Part of this target's surface sets an awkward problem: a greasy patch lies directly beside a cluster of acidic side chains. A binder must bury oily groups against the one while giving the other something better than bare carbon or another negative charge. The target is an ACT domain-containing protein from Acidobacteriota, and the binder is a nanobody. Both chains are numbered sequentially as shown, so the numbers do not follow an antibody scheme.

Target sequence: MGKAKEFTVAIEDKPGALGRCFLALAAQGVNILAFQSYVEEGESLARMLVSDPATAKAVLGSQHMIFEETDVAVVRLAHSPGQVGRAASRLGEHQINVDYSYCGLEPGATQVLVVFGVDNLTKAANLLDQLASEEPFA

Starting nanobody sequence: EVQLVESGGGLVQPGGSLRLSCVGSGRKLIIFRMGWYRQAPGQEPEFLARINVFGSIKYADSVKGRFTISRDLAKSTVYLQMDYLKPEDTAVYYCNAIFLHPGREAWGQGTQVTVSS

The target's Ala10, Ile11, Leu45, Ile66 and Phe67 formed the greasy part of the site, and its Glu41, Glu43 and Glu68 supplied much of the acid. The nanobody met them with its three loops. Every structure here was modelled, and every change in binding is a prediction that no experiment has tested. Each mutant was compared with the working design, the best one so far.

One mutant combined phenylalanine 32 to proline, valine 53 to leucine and glycine 103 to tyrosine. Phe32 had packed against the target's Ala10, Glu43 and Ser44, and Val53 against its Ile66; Gly103 had no steady contact. Predicted affinity was far lower, and the working design stood. The new side chains could not be placed reliably, though proline's lack of a broad aromatic face may have hurt.

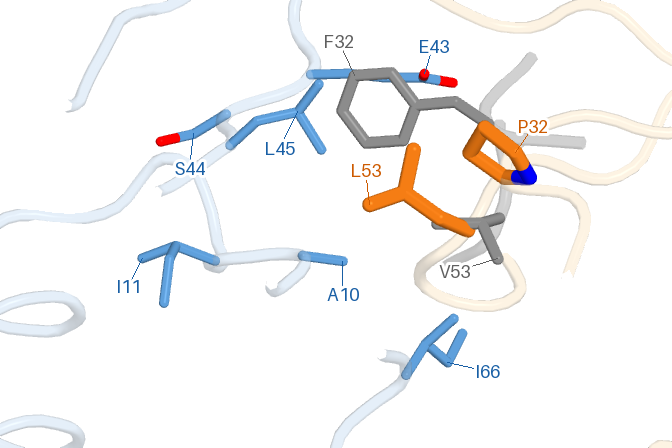
Close-up of phenylalanine 32 to proline and valine 53 to leucine near target residues Ala10, Glu43 and Ile66, with old side chains gray, new ones orange and target residues blue. Each close-up shows one of several predicted models, with close polar atoms joined by dashes; some don't hold up in repeat predictions, and the text doesn't count them.

Another mutant carried phenylalanine 32 to asparagine, arginine 33 to proline and arginine 50 to glycine. Both arginines had formed salt bridges with the target's Glu41, and Arg33 also with Glu43. The modelled interaction became much weaker, so nothing was kept. No trustworthy contacts emerged; losing the positive charge of Arg50 opposite Glu41 is one plausible cause.

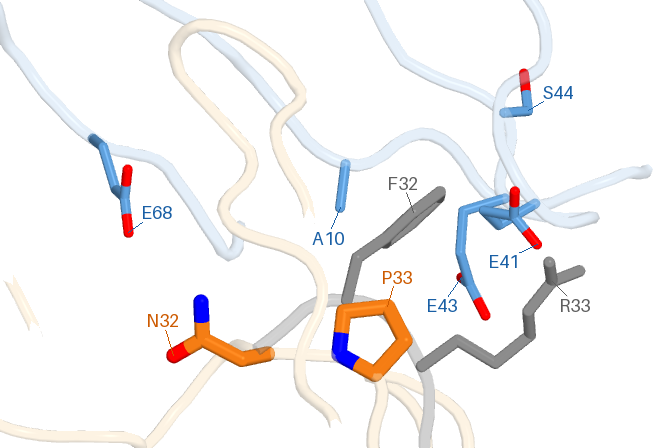
Close-up of phenylalanine 32 to asparagine and arginine 33 to proline, with target residues Ala10, Glu41 and Glu43.

Next came isoleucine 30 to phenylalanine, leucine 100 to isoleucine and proline 102 to lysine. Ile30 had lain against the target's Ile66, Phe67 and Glu68, Leu100 against Thr8, Ala10, Ile66 and Phe67, and Pro102 only grazed Arg47. The mutant was expected to be a weaker binder and was set aside. Its contacts were too uncertain to read, but a lysine near the target's Arg47 may have brought like charges together.

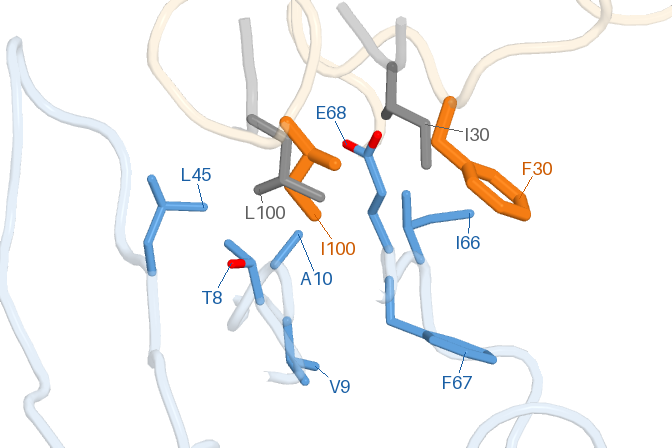
Close-up of isoleucine 30 to phenylalanine and leucine 100 to isoleucine, with target residues Ala10, Ile66, Phe67 and Glu68.

Arginine 50 to serine was paired with valine 53 to phenylalanine. Arg50 had bridged the target's Glu41 and hydrogen-bonded to its backbone, while Val53 had packed on Ile66. Together the mutations were predicted to diminish binding, and the working design was retained. The model gave no dependable new contacts. Serine carries no charge to offer Glu41, which may be part of the reason.

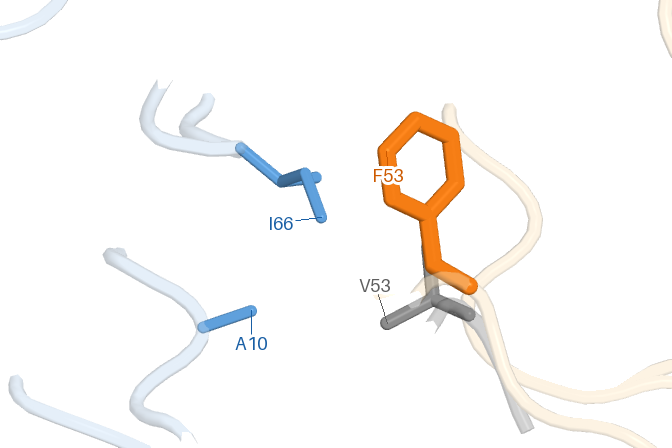
Close-up of valine 53 to phenylalanine, with target residues Ala10 and Ile66.

The mutant that followed had leucine 29 to isoleucine, phenylalanine 32 to tyrosine and proline 102 to glutamine. Leu29 had only skimmed the target's Glu68; Phe32 and Pro102 made the contacts already described. Predicted affinity was essentially unchanged, so the mutations were not adopted. Tyr32 and Ile29 had no steady partner and Arg33 lost its bridge to Glu41, but Gln102 packed on the target's Tyr100 and Leu100 reached Glu68. These gains and losses may have offset each other.

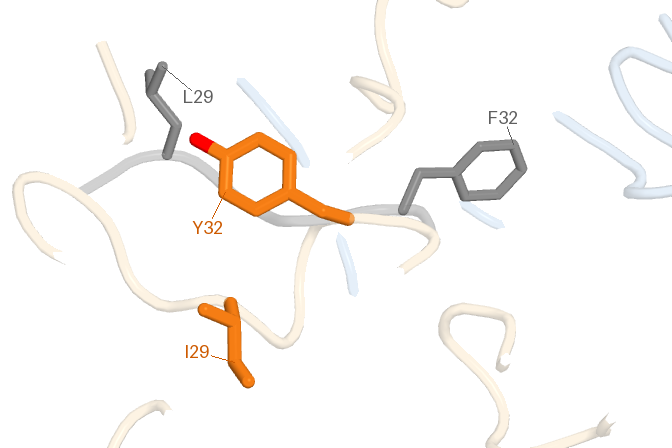
Close-up of leucine 29 to isoleucine and phenylalanine 32 to tyrosine, the old binder laid onto the new pose, with no target residue near enough to be drawn.

Arginine 33 to tyrosine, serine 56 to arginine and leucine in place of glycine 103 were then combined. Arg33 had bridged the target's Glu41 and Glu43; Ser56 and Gly103 had touched nothing steadily. The modelled interaction got stronger, and this mutant became the working design. Tyr33 packed on the same two glutamates, Arg56 bridged the target's Asp13, and Leu103 packed on Tyr38, Glu40 and Leu45. The added positive charge and oily contact probably helped, though their shares cannot be separated.

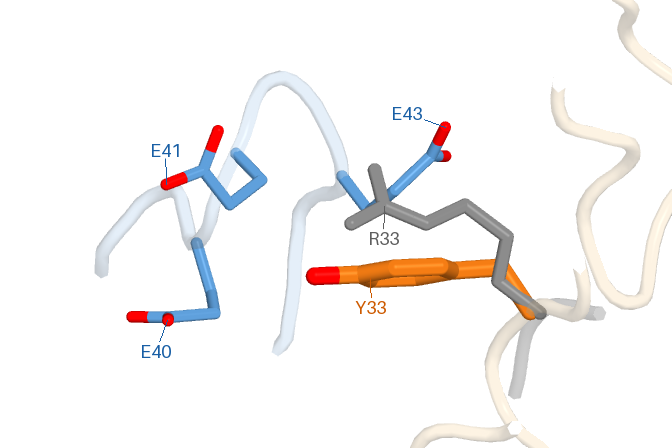
Close-up of arginine 33 to tyrosine, with target residues Glu40, Glu41 and Glu43.

On that background, leucine 29 became aspartate, asparagine 52 serine and proline 102 leucine. Asn52 had hydrogen-bonded to the target's Glu43; the other two had made only glancing contacts. The mutant was expected to be a stronger binder and was carried forward. Ser52 kept the bond to Glu43, and Leu102 packed on the target's Asp99 and Tyr100, a likely benefit. Asp29 sat near Glu68, a like charge that does not explain the gain.

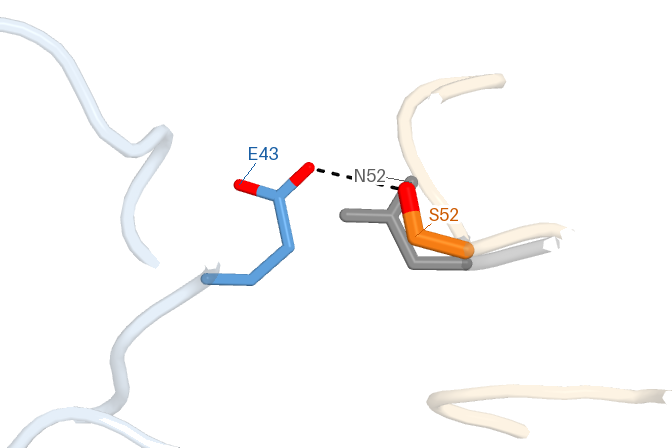
Close-up of asparagine 52 to serine beside the target's Glu43.

Aspartate 29 to lysine, phenylalanine 32 to leucine and arginine 56 to histidine came next. Phe32 now packed on the target's Ala10, Glu40, Glu43 and Leu45, and Arg56 bridged Glu43. Binding was predicted to be about level, so the working design stayed. Leu32 kept only Glu40, whereas His56 hydrogen-bonded to Glu12 and Glu43. That polar contact may have offset the lost packing.

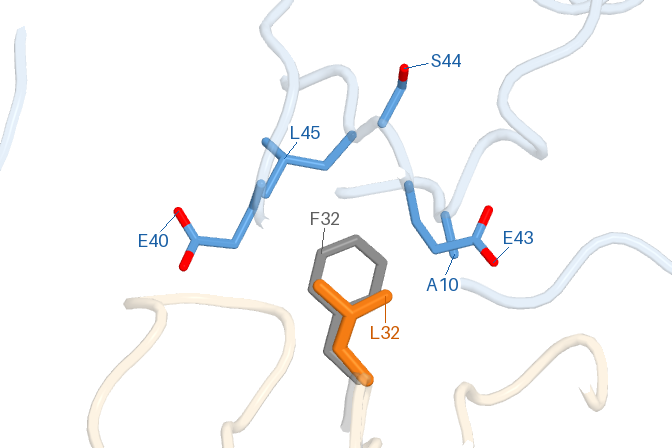
Close-up of phenylalanine 32 to leucine, with target residues Ala10, Glu40, Glu43 and Leu45.

The same three positions were altered again: aspartate 29 to proline, phenylalanine 32 to alanine and arginine 56 to glutamate, replacing the contacts just described. Predicted affinity fell steeply, and the mutant was dropped. Neither Ala32 nor Glu56 found a steady partner, and Tyr33 lost its hydrogen bonds to the target's backbone. Alanine is probably too small here, and glutamate adds negative charge beside acids.

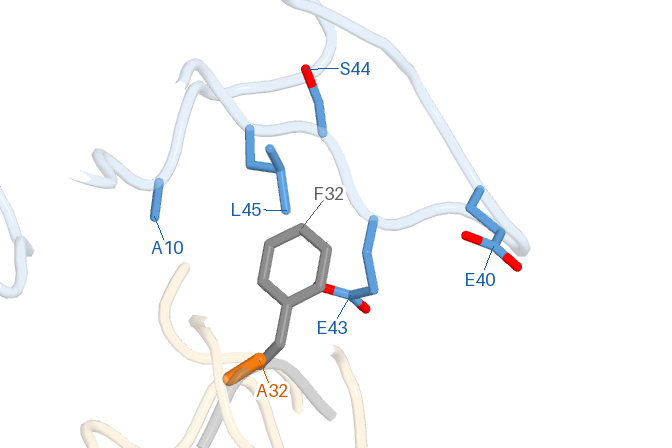
Close-up of phenylalanine 32 to alanine, with target residues Ala10, Glu40, Glu43 and Leu45.

A subtler set was isoleucine 30 to valine, tyrosine 33 to phenylalanine and isoleucine 57 to threonine. Ile30 had packed on the target's Glu68, Tyr33 had packed on Glu41 and Glu43 and hydrogen-bonded to the backbone there, and Ile57 had no steady contact. The set was predicted to boost binding and was kept. Val30 preserved its predecessor's contacts, and Phe33 packed on Glu40, Glu41 and Glu43 without the hydrogen bonds. The aromatic ring may matter more than the hydroxyl, though the mutations were not tested apart.

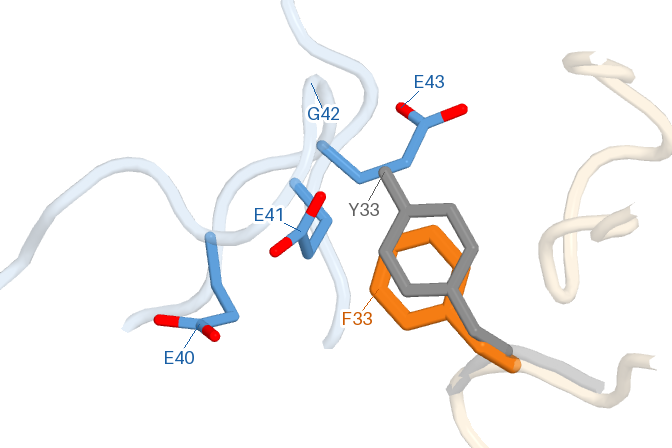
Close-up of tyrosine 33 to phenylalanine, with target residues Glu40, Glu41 and Glu43.

Valine 30 to threonine, phenylalanine 32 to leucine and serine 52 to glycine followed. They replaced packing on the target's Glu68, packing on its Ala10, Glu43 and Leu45, and a hydrogen bond to Glu43. The modelled interaction weakened sharply, leaving the working design in place. Leu32 held only Leu45, and Gly52 hardly met Glu43. Glycine has no side chain to replace serine's hydrogen bond, a likely part of the loss.

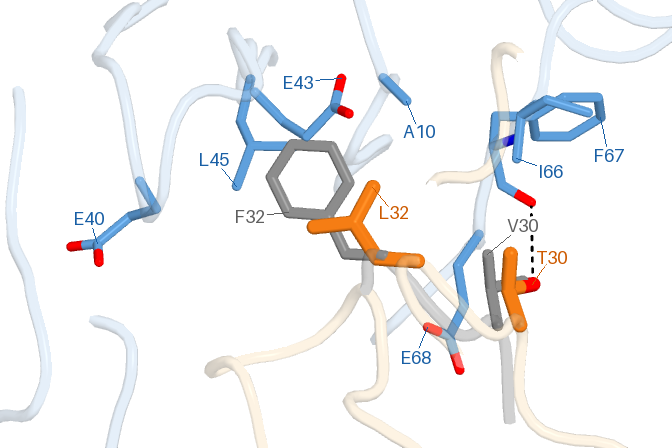
Close-up of valine 30 to threonine and phenylalanine 32 to leucine, with target residues Ala10, Leu45, Phe67 and Glu68.

Lysine 28 to threonine and phenylalanine 99 to leucine altered two residues without steady target contacts. The pair was expected to bind more strongly, and it was carried forward. Neither new side chain touched the target. Elsewhere, Leu100 gained packing on the target's Glu68 and Arg56 on its Glu43, but Val30 lost a backbone hydrogen bond to Glu68. The contacts do not clearly explain the gain.

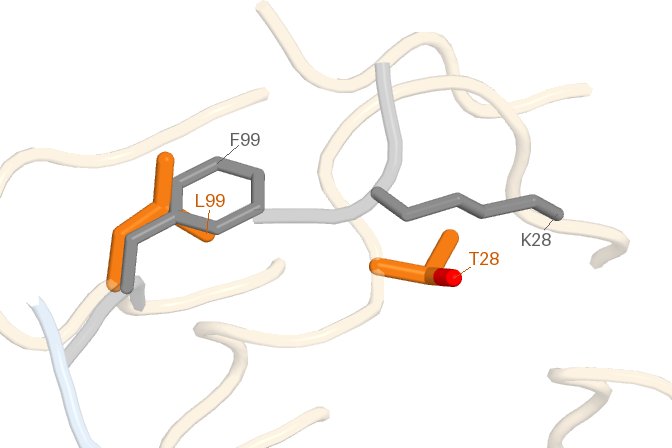
Close-up of lysine 28 to threonine and phenylalanine 99 to leucine, the old binder laid onto the new pose, with no target residue near enough to be drawn.

Two aromatic residues were then changed: phenylalanine 32 to threonine and phenylalanine 54 to isoleucine. Phe54 had packed on the target's Ala10, Ile11, Glu12 and Glu43, close to Phe32's own contacts. Binding was predicted to suffer badly, so both phenylalanines remained. The new arrangement was too uncertain to interpret, but the loss of two aromatic rings is a reasonable suspect.

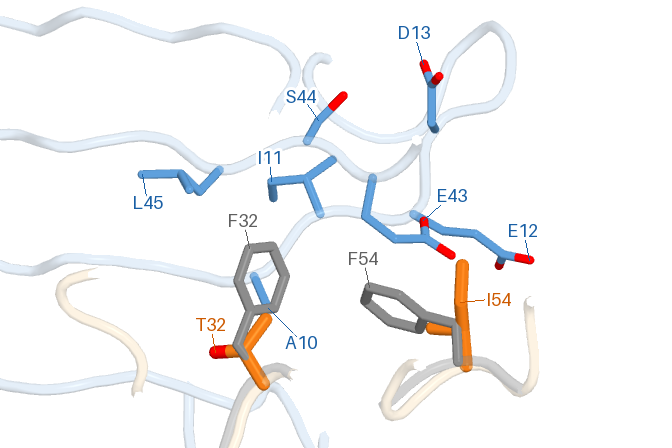
Close-up of phenylalanine 32 to threonine and phenylalanine 54 to isoleucine, the variant laid onto the earlier design's pose, with target residues Ala10, Ile11, Glu12 and Glu43.

Arginine 27 to phenylalanine, phenylalanine 32 to aspartate and arginine 56 to asparagine made up another mutant. Arg27 had little contact, while Arg56 bridged the target's Glu43 and hydrogen-bonded to the backbone of Asp13 and Gly42. Predicted affinity was far lower, and the mutant was discarded. Its contacts could not be resolved, yet an aspartate near Glu43 would probably be repelled.

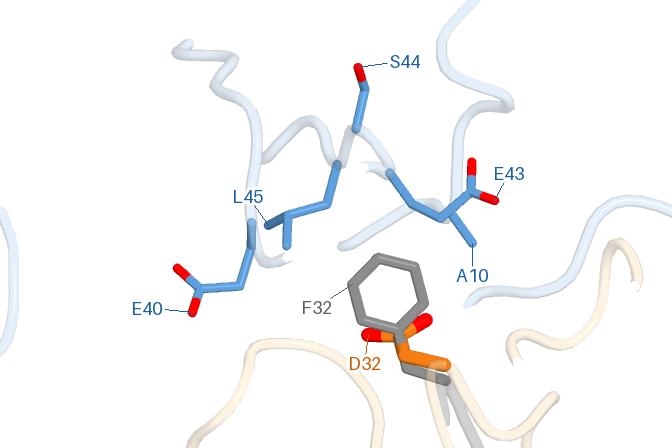
Close-up of phenylalanine 32 to aspartate, the variant laid onto the earlier design's pose, with target residues Ala10, Glu40, Glu43 and Leu45.

Phenylalanine 32 to valine was joined by phenylalanine 33 to asparagine and arginine 104 to lysine. Phe33 had packed on the target's Glu41 and Glu43, and Arg104 had bridged Glu68. The mutant was expected to be a much weaker binder; the working design stood. Val32 kept only Glu43, Asn33 hydrogen-bonded to Glu43, and Lys104 reached nothing steadily. Arg50 also lost its bridge to Glu41, so weaker charge pairing may have contributed.

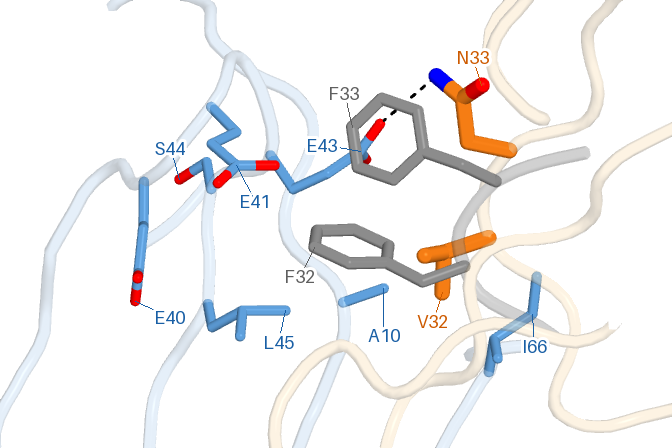
Close-up of phenylalanine 32 to valine and phenylalanine 33 to asparagine, with target residues Ala10, Glu41, Glu43 and Leu45.

Phenylalanine 54 to tyrosine, leucine 102 to isoleucine and arginine 104 to tyrosine were tested together, affecting packing near the target's Ala10, packing on its Asp99 and Tyr100, and the bridge to Glu68. The modelled interaction became far weaker, and none was retained. Tyr54 kept the old packing and added a hydrogen bond to Ala10's backbone, but Ile102 had only slight contact and Tyr104 none. The lost salt bridge is a likely contributor.

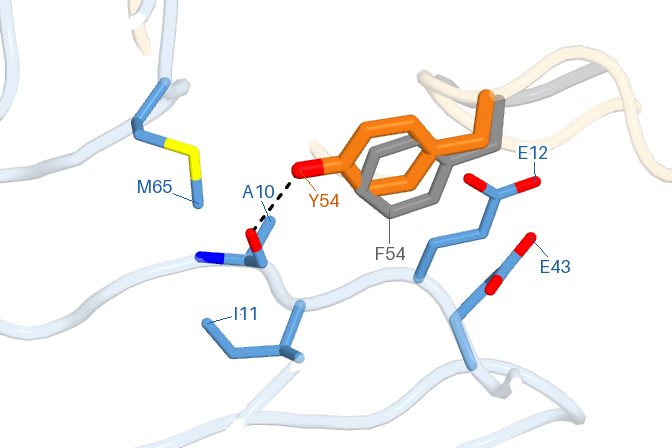
Close-up of phenylalanine 54 to tyrosine, with target residues Ala10, Ile11, Glu12 and Glu43.

Valine 30 to leucine, leucine 100 to lysine and arginine 104 to isoleucine replaced packing on the target's Glu68, packing that ran from Thr8 to Phe67, and the bridge to Glu68. A severe drop in predicted affinity followed, and the working design was unchanged. No new contact could be assigned with confidence. A charged lysine probably suits the greasy surface around Ile66 poorly.

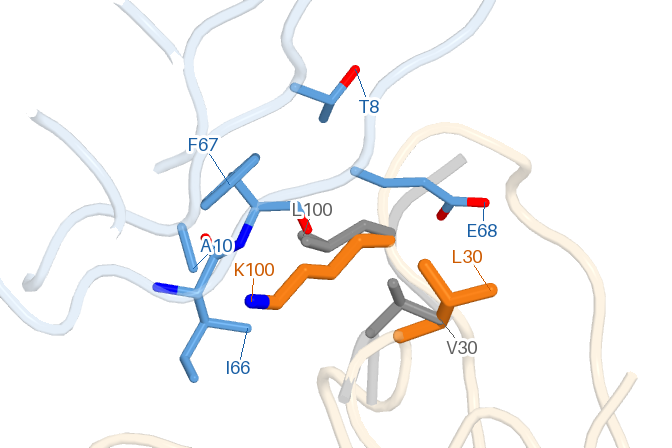
Close-up of valine 30 to leucine and leucine 100 to lysine, the variant laid onto the earlier design's pose, with target residues Ala10, Ile66, Phe67 and Glu68.

Phenylalanine 32 to methionine, leucine 103 to arginine and arginine 104 to asparagine were also combined. Leu103 had packed on the target's Glu40; the other two held the contacts already described. Binding was predicted to be much weaker, so the mutant was rejected. Met32 touched the same residues as Phe32, and Arg103 bridged Glu40, but Asn104 lost the bridge to Glu68. That missing charge pair may have outweighed the new one.

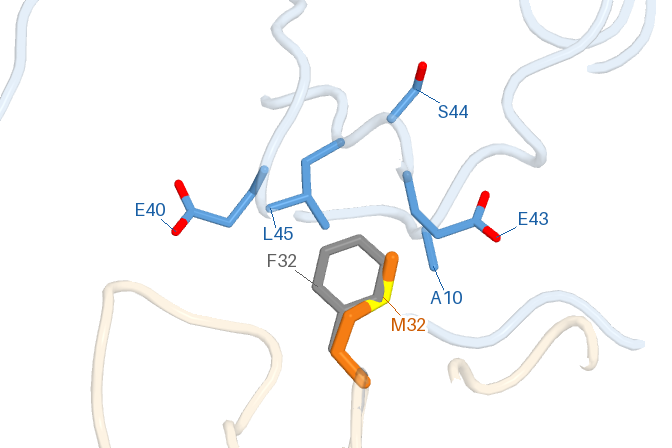
Close-up of phenylalanine 32 to methionine, with target residues Ala10, Glu40, Glu43 and Leu45.

The best design overall was therefore the one that gained threonine 28 and leucine 99, predicted to bind far more strongly than the starting nanobody.

Final nanobody sequence: EVQLVESGGGLVQPGGSLRLSCVGSGRTDVIFFMGWYRQAPGQEPEFLARISVFGRTKYADSVKGRFTISRDLAKSTVYLQMDYLKPEDTAVYYCNAILLHLLREAWGQGTQVTVSS

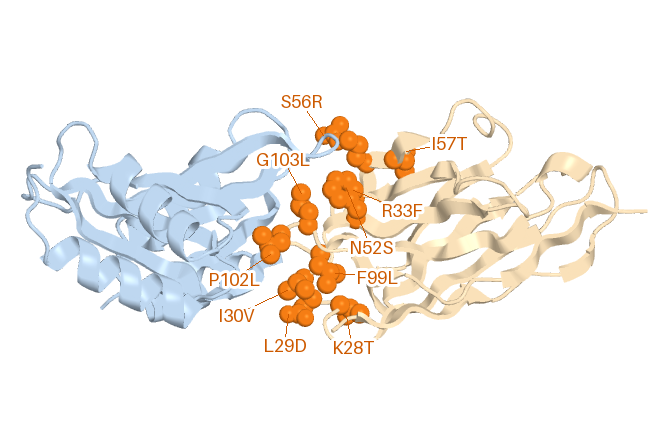
The whole final complex, with the target pale blue, the binder pale orange and the side chains that differ from the start shown as orange spheres.

The predictions favor a binder that covers the target's greasy patch with carbon-rich side chains and meets its acids with arginine. Leu100 and Val53 served the patch around Ile66, and no replacement tried at either was favored. Phe54 covered Ala10 and Ile11; isoleucine and tyrosine there both came with large losses. Phe32 is best kept: tyrosine and leucine each broke even once, but leucine later failed in other company, as did every smaller, polar or acidic substitute. Position 33 favored an aromatic residue, and position 52 a small side chain able to hydrogen-bond to Glu43.

Arginines 50, 56 and 104 faced the target's Glu41, Glu43 and Glu68. No substitute was favored at any of them, although histidine 56 broke even, and lysine 104 did not preserve the bridge. Leucines 102 and 103 arrived in favored combinations. What to avoid is acid facing acid, lysine in the greasy patch, and glycine where a side chain holds a contact. Asp29 is a caution against absolute rules, since it entered with a favored set despite lying near Glu68. Because nearly every mutant joined several mutations, these are preferences of position and chemistry, not proven effects of single residues.